# Variants of a minibinder against a HicA family toxin

Target, an addiction module toxin of the HicA family from Actinomycetes (possibly one domain of it): MKAREVNRAIERRGGYLIRQVGSHRRYEAKRGDVVCHTTVPQHPGDIPAGTLRAIERDMEPVFGKGWLR

Starting design, a 93-residue minibinder: HHYQLPTGRRPTEAEFAALMLDAIARAKEAGVSYELIDAFFMAGLKIYDSRDPDEVLRALERFRREHGRGAGFEVLYDYARELARVRVAALRQ

A model of the two together, with the target as the first chain:
């Protein structure tokens, strides 16, 4: 799964970019009083599976379990 | 390669970015892996965004626990630890 696909998955679910530092994007999403954040590397290759799982876990409180699968 | 972190307040986005980019430059000079640099960004951004000193400390500890055996880890850890120190001090005021 590439960075563009992860960015799109977050944005489609109402996540939004709050900052970028170098090649890393910080996303935020909210649902009621719950706020979540994650970081997505913007490198051209596939994102490692462990990194994808960390991104998925970070946003689960707003997006639900398994949202990145 | 100079960055300045404040005493007694949260670093601005510019101050934080300068620290992170300085860390990346040092990591590249030391031949640190792409994977470890990405892990550092994840930890650093979580430390910067957290509003709870316990979350800051947990993020730093997770970085050490999960990546502490990586070649050149100490280069990046020094930056993450200093950021965490400043964040905890600011949050506990």
């Amino acid at each position: 799964m590439k960075a563009r696909e992860v960015n799109r998955a977050i944005e489609r679910r109402g996540g939004y970019l709050i900052r970028q530092v170098g090649s890393h994007r910080r996303y935020e999403a909210k649902r009621g009083d719950v706020v979540c954040h994650t970081t997505v590397p913007q490198h051209p290759g596939d994102i490692p599976a462990g990194t994808l799982r960390a991104i998925e876990r970070d946003m689960e409180p707003v997006f639900g379990k398994g949202w990145l699968r | 390669h100079h960055y300045q972190l404040p005493t007694g307040r949260r670093p601005t986005e510019a101050e934080f970015a300068a620290l992170m980019l300085d860390a990346i430059a040092r990591a590249k000079e030391a031949g640190v892996s792409y994977e470890l640099i990405d892990a550092f960004f994840m930890a650093g951004l979580k430390i910067y965004d957290s509003r709870d000193p316990d979350e800051v400390l947990r993020a730093l500890e997770r970085f050490r626990r999960e990546h502490g055996r990586g070649a050149g880890f100490e280069v990046l850890y020094d930056y993450a630890r200093e950021l965490a120190r400043v964040r905890v001090a600011a949050l506990r005021q």

The target site spans strands (Arg19, Val21, His24, Arg26, Thr38, Thr39, Pro41), loops (Gly22, His43, Pro48) and a helical stretch (Gly50, Thr51, Ala54, Ile55, Arg57, Asp58). The starting binder meets it mainly through helix 2, with support from helix 1.

All structures and binding outcomes here come from computation, not experiment. Each mutant is compared with its parent, the best design so far, and every edit is to the binder.

## L21F and D38E

Binder Leu21 in helix 1 rests against target Val21, while Asp38 in helix 2 hydrogen-bonds to target His24 and His43 and touches Pro41. Enlarging both is expected to hurt. The mutant cannot be placed reliably on the target, so contacts offer no explanation, and neither edit can be blamed alone.

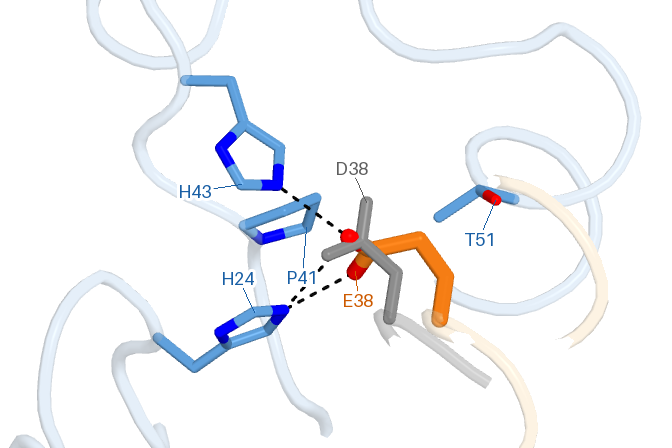
D38E with target His24, Pro41, His43 and Thr51, showing the old side chain in gray, the new in orange and target residues in blue. Throughout, dashed lines are the polar contacts of just the one model drawn; some don't hold up in repeat predictions, and the text doesn't count them.

## E13Y

Tyrosine replaces binder Glu13, which forms a salt bridge from helix 1 to target Arg19. The edit is expected to hurt, and the binding arrangement becomes uncertain. A bulky ring may fit poorly beside the arginine.

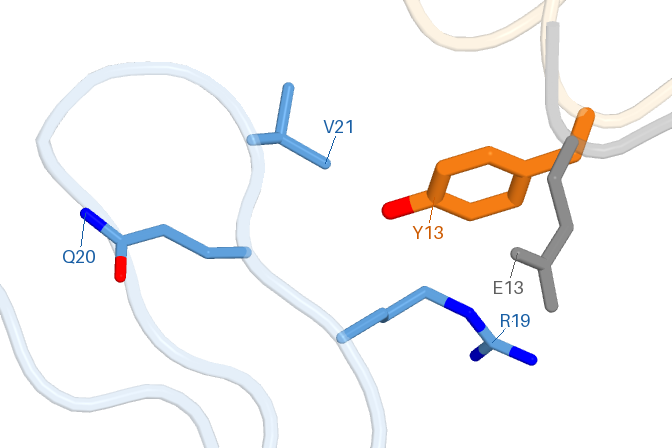
E13Y with target Arg19, Gln20 and Val21.

## A39R

Binder Ala39 in helix 2 has no consistent partner on the target. Arginine here is expected to help greatly, and A39R is carried forward. The new side chain only grazes target Gly50, Thr51 and Ala54. Its reach toward that helix may matter, but such light contact does not explain so large a gain.

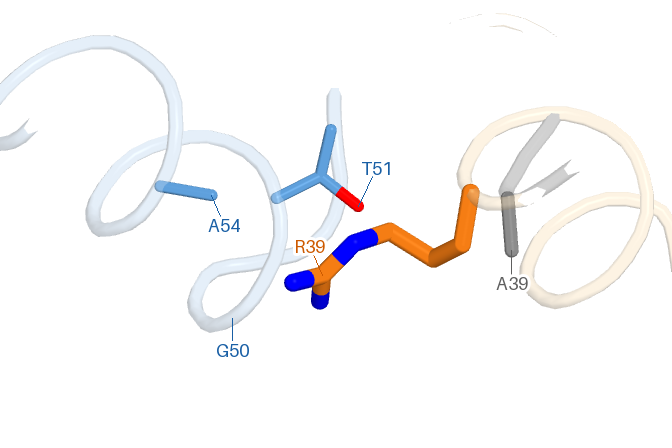
A39R with target Gly50, Thr51 and Ala54.

## F41L and D49S

In binder helix 2, Phe41 lies against target Val21 and His24, and Asp49 forms salt bridges with target Arg19 and Arg26. Shrinking both is expected to hurt badly, and no dependable complex emerges. Lost aromatic packing, lost charge pairing or both could be responsible.

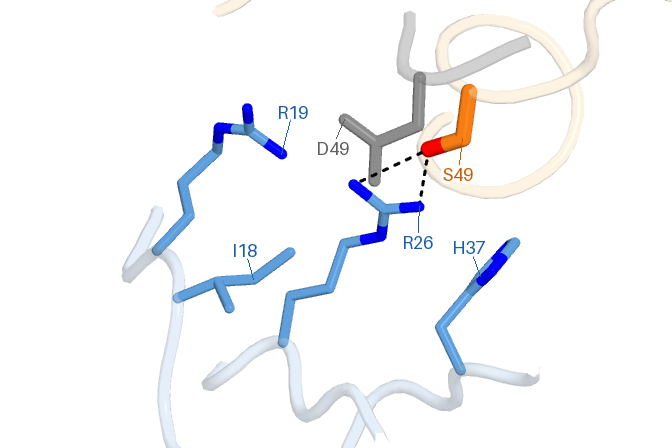
D49S with target Ile18, Arg19, Arg26 and His37.

## E13Q

Glutamine keeps the shape of binder Glu13 but removes the charge that pairs with target Arg19. Little change is expected, and the parent stays. Gln13 merely brushes the arginine, suggesting that this salt bridge is dispensable and that tyrosine's problem is its bulk or shape.

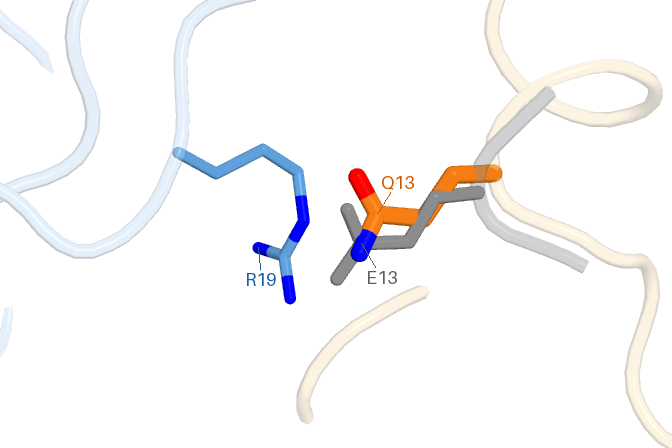
E13Q with target Arg19.

## R39H

Histidine replaces binder Arg39, which skims target Gly50, Thr51 and Ala54. This is expected to hurt. The ring makes the same faint contacts, so the cause is unclear, though shorter reach or loss of a full positive charge is plausible.

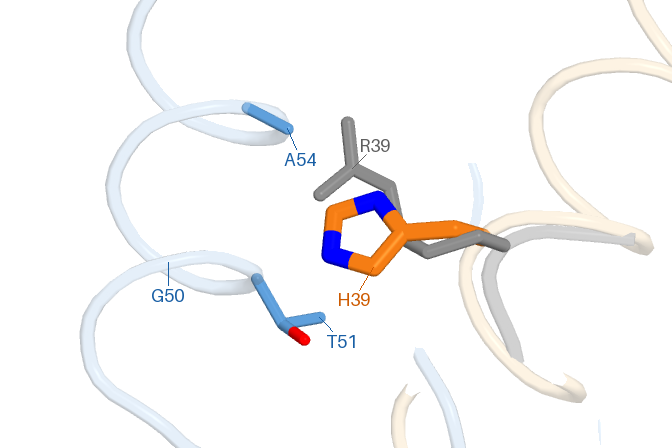
R39H with target Gly50, Thr51 and Ala54.

## Y34Q

Binder Tyr34 in helix 2 touches target His43 in the starting design but has no lasting contact in the parent. Glutamine is expected to help, and this mutant becomes the parent. Gln34 both lies against His43 and hydrogen-bonds to it, probably because a flexible amide meets the imidazole more easily than a rigid phenol does. Elsewhere, binder Arg39 settles onto target Thr51, and binder Arg10 no longer sits near the like charge of target Arg19.

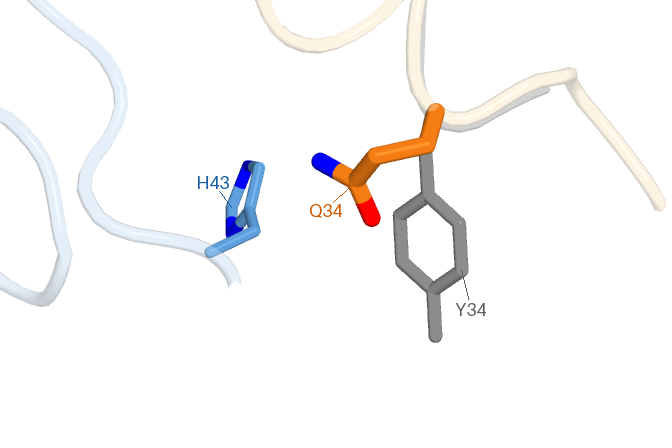
Y34Q with target His43.

## L45F

From helix 2, binder Leu45 contacts Arg26 and Thr39 on the target's strands. Phenylalanine is expected to help substantially and is retained. It keeps those partners and also reaches target Val21. The broader, flat ring likely covers more of the nonpolar surface these side chains offer.

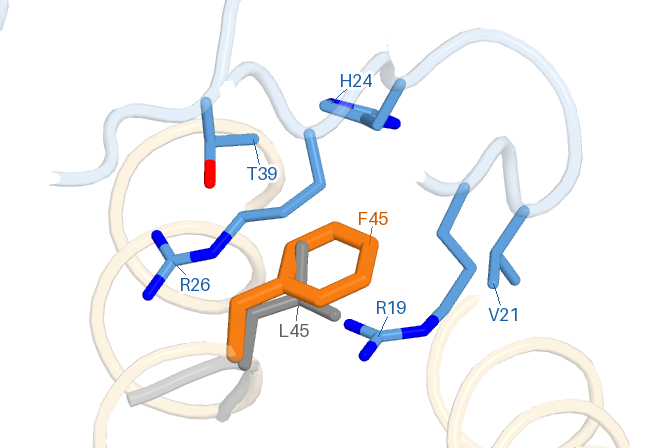
L45F with target Arg19, Val21, His24, Arg26 and Thr39.

## L21N

Polar asparagine replaces binder Leu21 against target Val21. Predicted binding is about the same, so leucine remains. Asn21 hardly reaches the valine, implying that this particular hydrophobic contact contributes little.

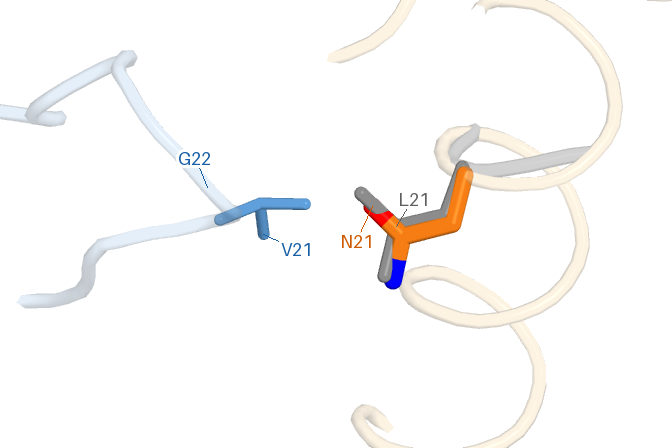
L21N with target Val21 and Gly22.

## A17L and R39K

Binder Ala17 in helix 1 touches target Val21, and binder Arg39 now lies near the like-charged target Arg57. Together, the edits are expected to hurt severely. Leu17 still meets the valine, but binder Leu21 loses it. Lys39 hydrogen-bonds to the backbone of target Gly50 and leans on Thr51. Leucine may crowd helix 1, or lysine may substitute poorly for arginine; this mutant cannot separate the two.

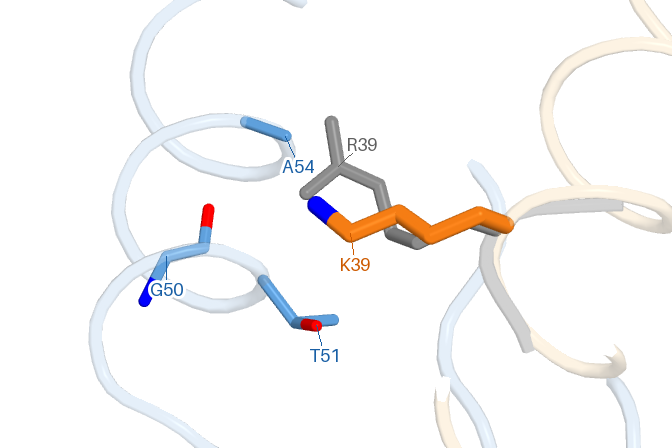
R39K with target Gly50, Thr51 and Ala54.

## F45W

Binder Phe45 covers target Val21, Arg26 and Thr39. Expanding it to tryptophan is expected to hurt. The indole loses Val21, binder Met42 leaves target Thr39, and binder Asp49 loses its salt bridge to target Arg19. Despite new contacts, including a salt bridge from binder Glu13 to target Arg26, the ring seems too large to preserve the surrounding fit.

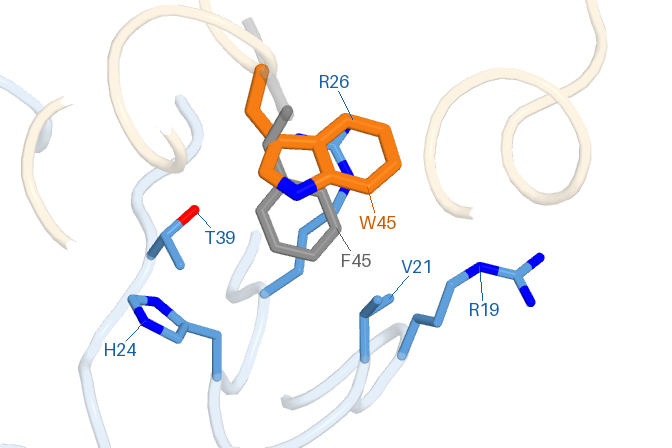
F45W with target Arg19, Val21, His24, Arg26 and Thr39.

## A17S

This edit adds a hydroxyl to binder Ala17, beside target Val21. It is expected neither to help nor to hurt and is not kept. Serine maintains the contact, presumably because it is small enough for the same space.

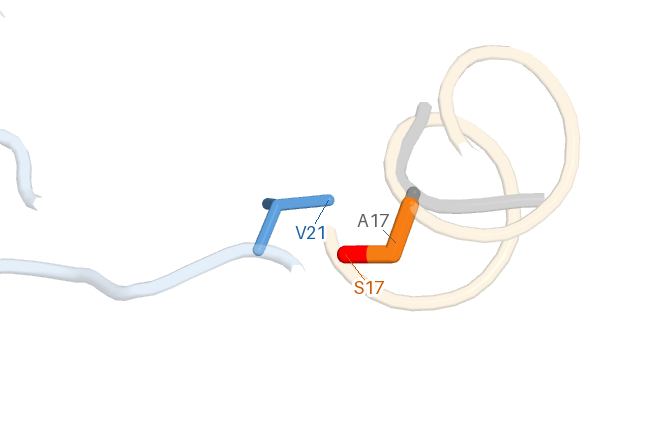
A17S with target Val21.

## D38F

Phenylalanine replaces binder Asp38, which hydrogen-bonds to target His24 and His43 and touches Pro41. No clear change is expected, and aspartate stays. The ring gives up the hydrogen bonds and lies against target Thr39, Pro41, Thr51 and Ala54, while binder Met42 loses target Thr39 and Ala54. The new packing appears roughly to offset the losses.

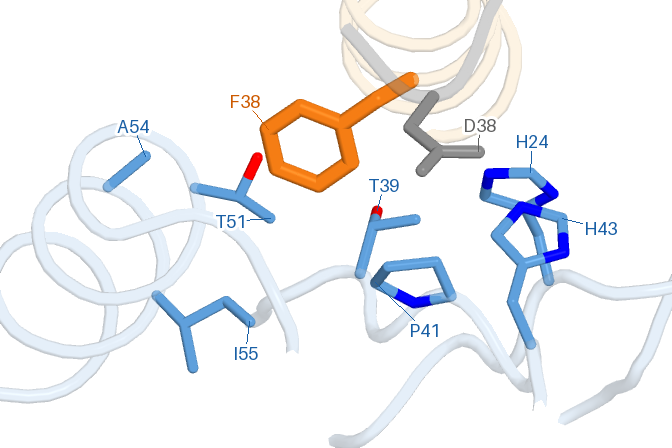
D38F with target His24, Thr39, Pro41, His43, Thr51, Ala54 and Ile55.

## R39T

Threonine removes the charge of binder Arg39 from the vicinity of target Arg57. The swap is expected to hurt. The short side chain finds no stable partner, so any relief from repulsion seems outweighed, perhaps by lost reach or by the poor fit of a β-branched residue in a helix.

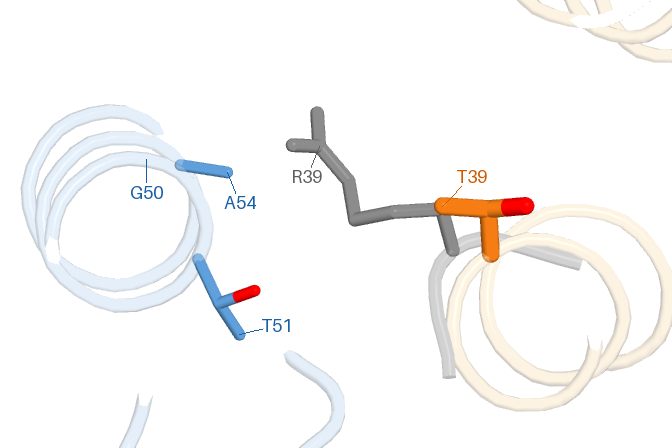
R39T with target Gly50, Thr51 and Ala54.

## E35A and Y48K

In helix 2 of the parent, Glu35 rests on target Pro48 and Tyr48 on target Arg19. The double edit is expected to hurt. Ala35 scarcely meets the proline, and Lys48 puts a positive charge beside the arginine. Either reduced packing or repulsion could account for the result.

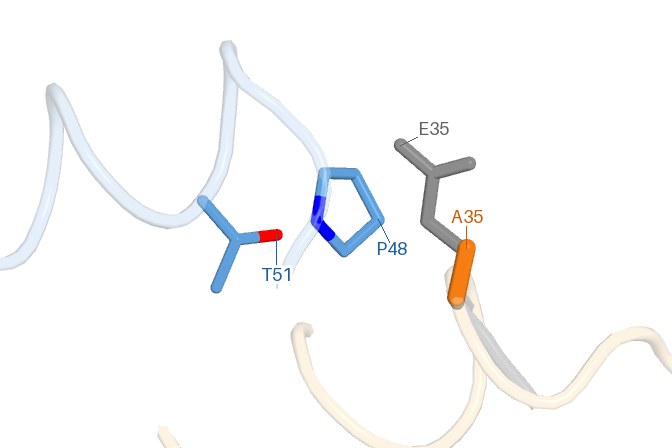
E35A with target Pro48 and Thr51.

## L21W

Binder Leu21, in contact with target Val21, becomes tryptophan. This edit is expected to hurt, although the indole touches both Val21 and the neighbouring Gly22. Since asparagine is tolerated, excess bulk against this part of the target is a likely cause.

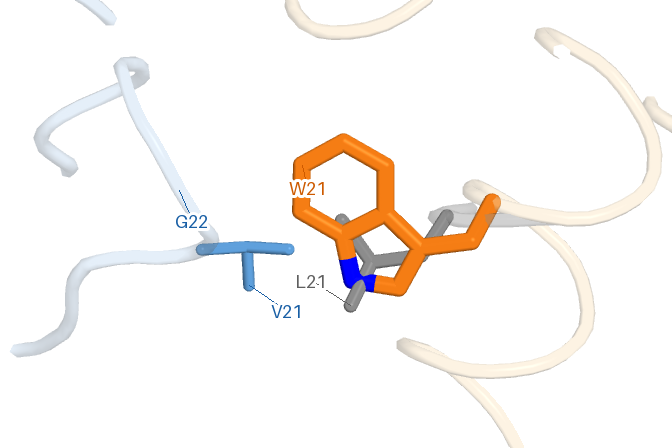
L21W with target Val21 and Gly22.

## I24Q and E82Q

Glutamines replace binder Ile24 in helix 1 and Glu82 in helix 4, neither of which consistently contacts the target. The pair is expected to help, and both are carried forward. Gln24 just brushes target His24, while Gln82 finds no regular partner. Binder Arg39 moves away from target Arg57 and onto Thr51, which may contribute, but neither edit can be credited alone.

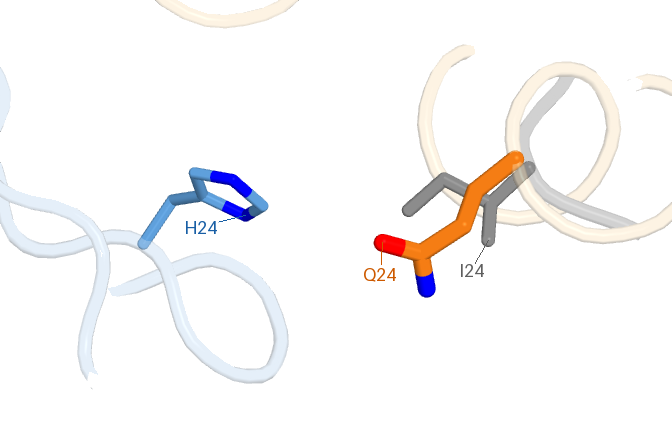
I24Q with target His24.

## Y48F

Binder Tyr48, now only lightly touching target Arg19, loses its hydroxyl. The expected effect is neutral, leaving the parent in place. Phenylalanine lies against the arginine, suggesting that the ring serves equally well without the hydroxyl.

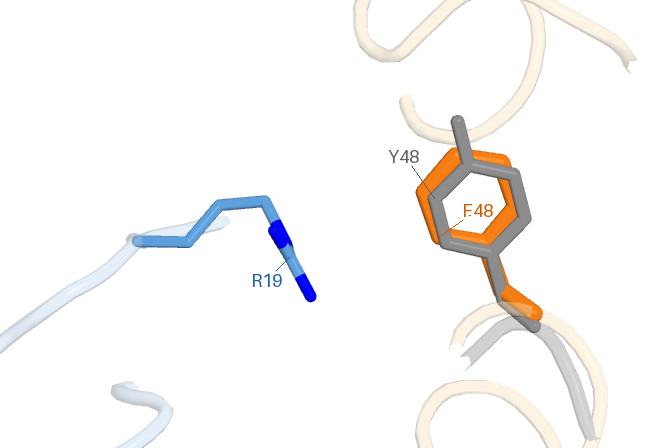
Y48F with target Arg19.

## K46R

Binder Lys46 in helix 2 forms a salt bridge with target Asp58. Arginine is expected to make little difference and is not adopted. The bridge persists, so either positive side chain appears adequate.

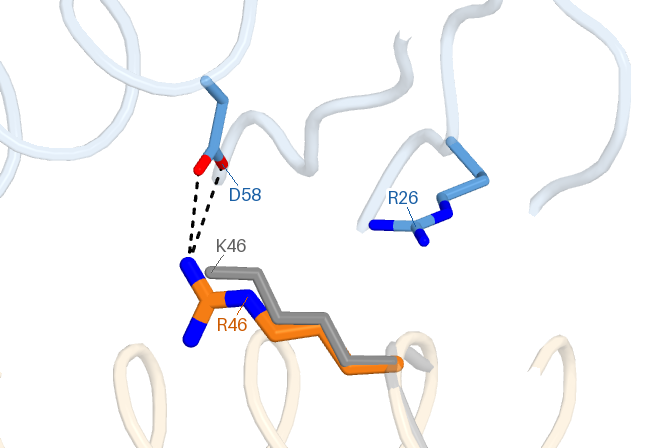
K46R with target Arg26 and Asp58.

## I24Q, Y34Q, A39R, L45F and E82Q combined

The best design overall carries these five edits: HHYQLPTGRRPTEAEFAALMLDAQARAKEAGVSQELIDRFFMAGFKIYDSRDPDEVLRALERFRREHGRGAGFEVLYDYARQLARVRVAALRQ

Together they are expected to help greatly relative to the start, and the interface is modelled with confidence.

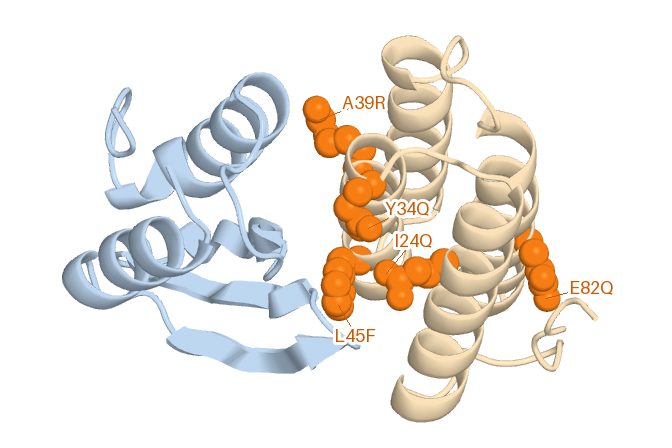
The whole final complex, with the target in pale blue, the binder in pale orange and side chains that differ from the start as orange spheres.

## What the target wants from a binder

The predictions favor an interface carried by binder helix 2, with a hydrophobic centre. Binder Phe41 covers target Val21 and His24, Met42 meets target Thr39 and Ala54, and Phe45 spans target Arg19, Val21, Arg26 and Thr39. At position 45, phenylalanine is preferred to both leucine and tryptophan.

Around this centre, the favored binder residues are polar: Gln34 at target His43, Asp49 at target Arg19 and Arg26, and lysine or arginine at position 46 opposite target Asp58. Binder position 38 accepts either hydrogen-bonding aspartate or nonpolar phenylalanine. Position 39 prefers arginine to alanine, histidine or threonine, for reasons the contacts leave open. Glutamines at binder positions 24 and 82 are favored as a pair.

Binder helix 1 appears to tolerate changes in polarity (Gln13, Ser17, Asn21) better than large rings (Tyr13, Trp21). The predictions also disfavor L21F with D38E, E35A with Y48K and, most strongly, F41L with D49S and A17L with R39K, though the share of each edit in these pairs is unresolved.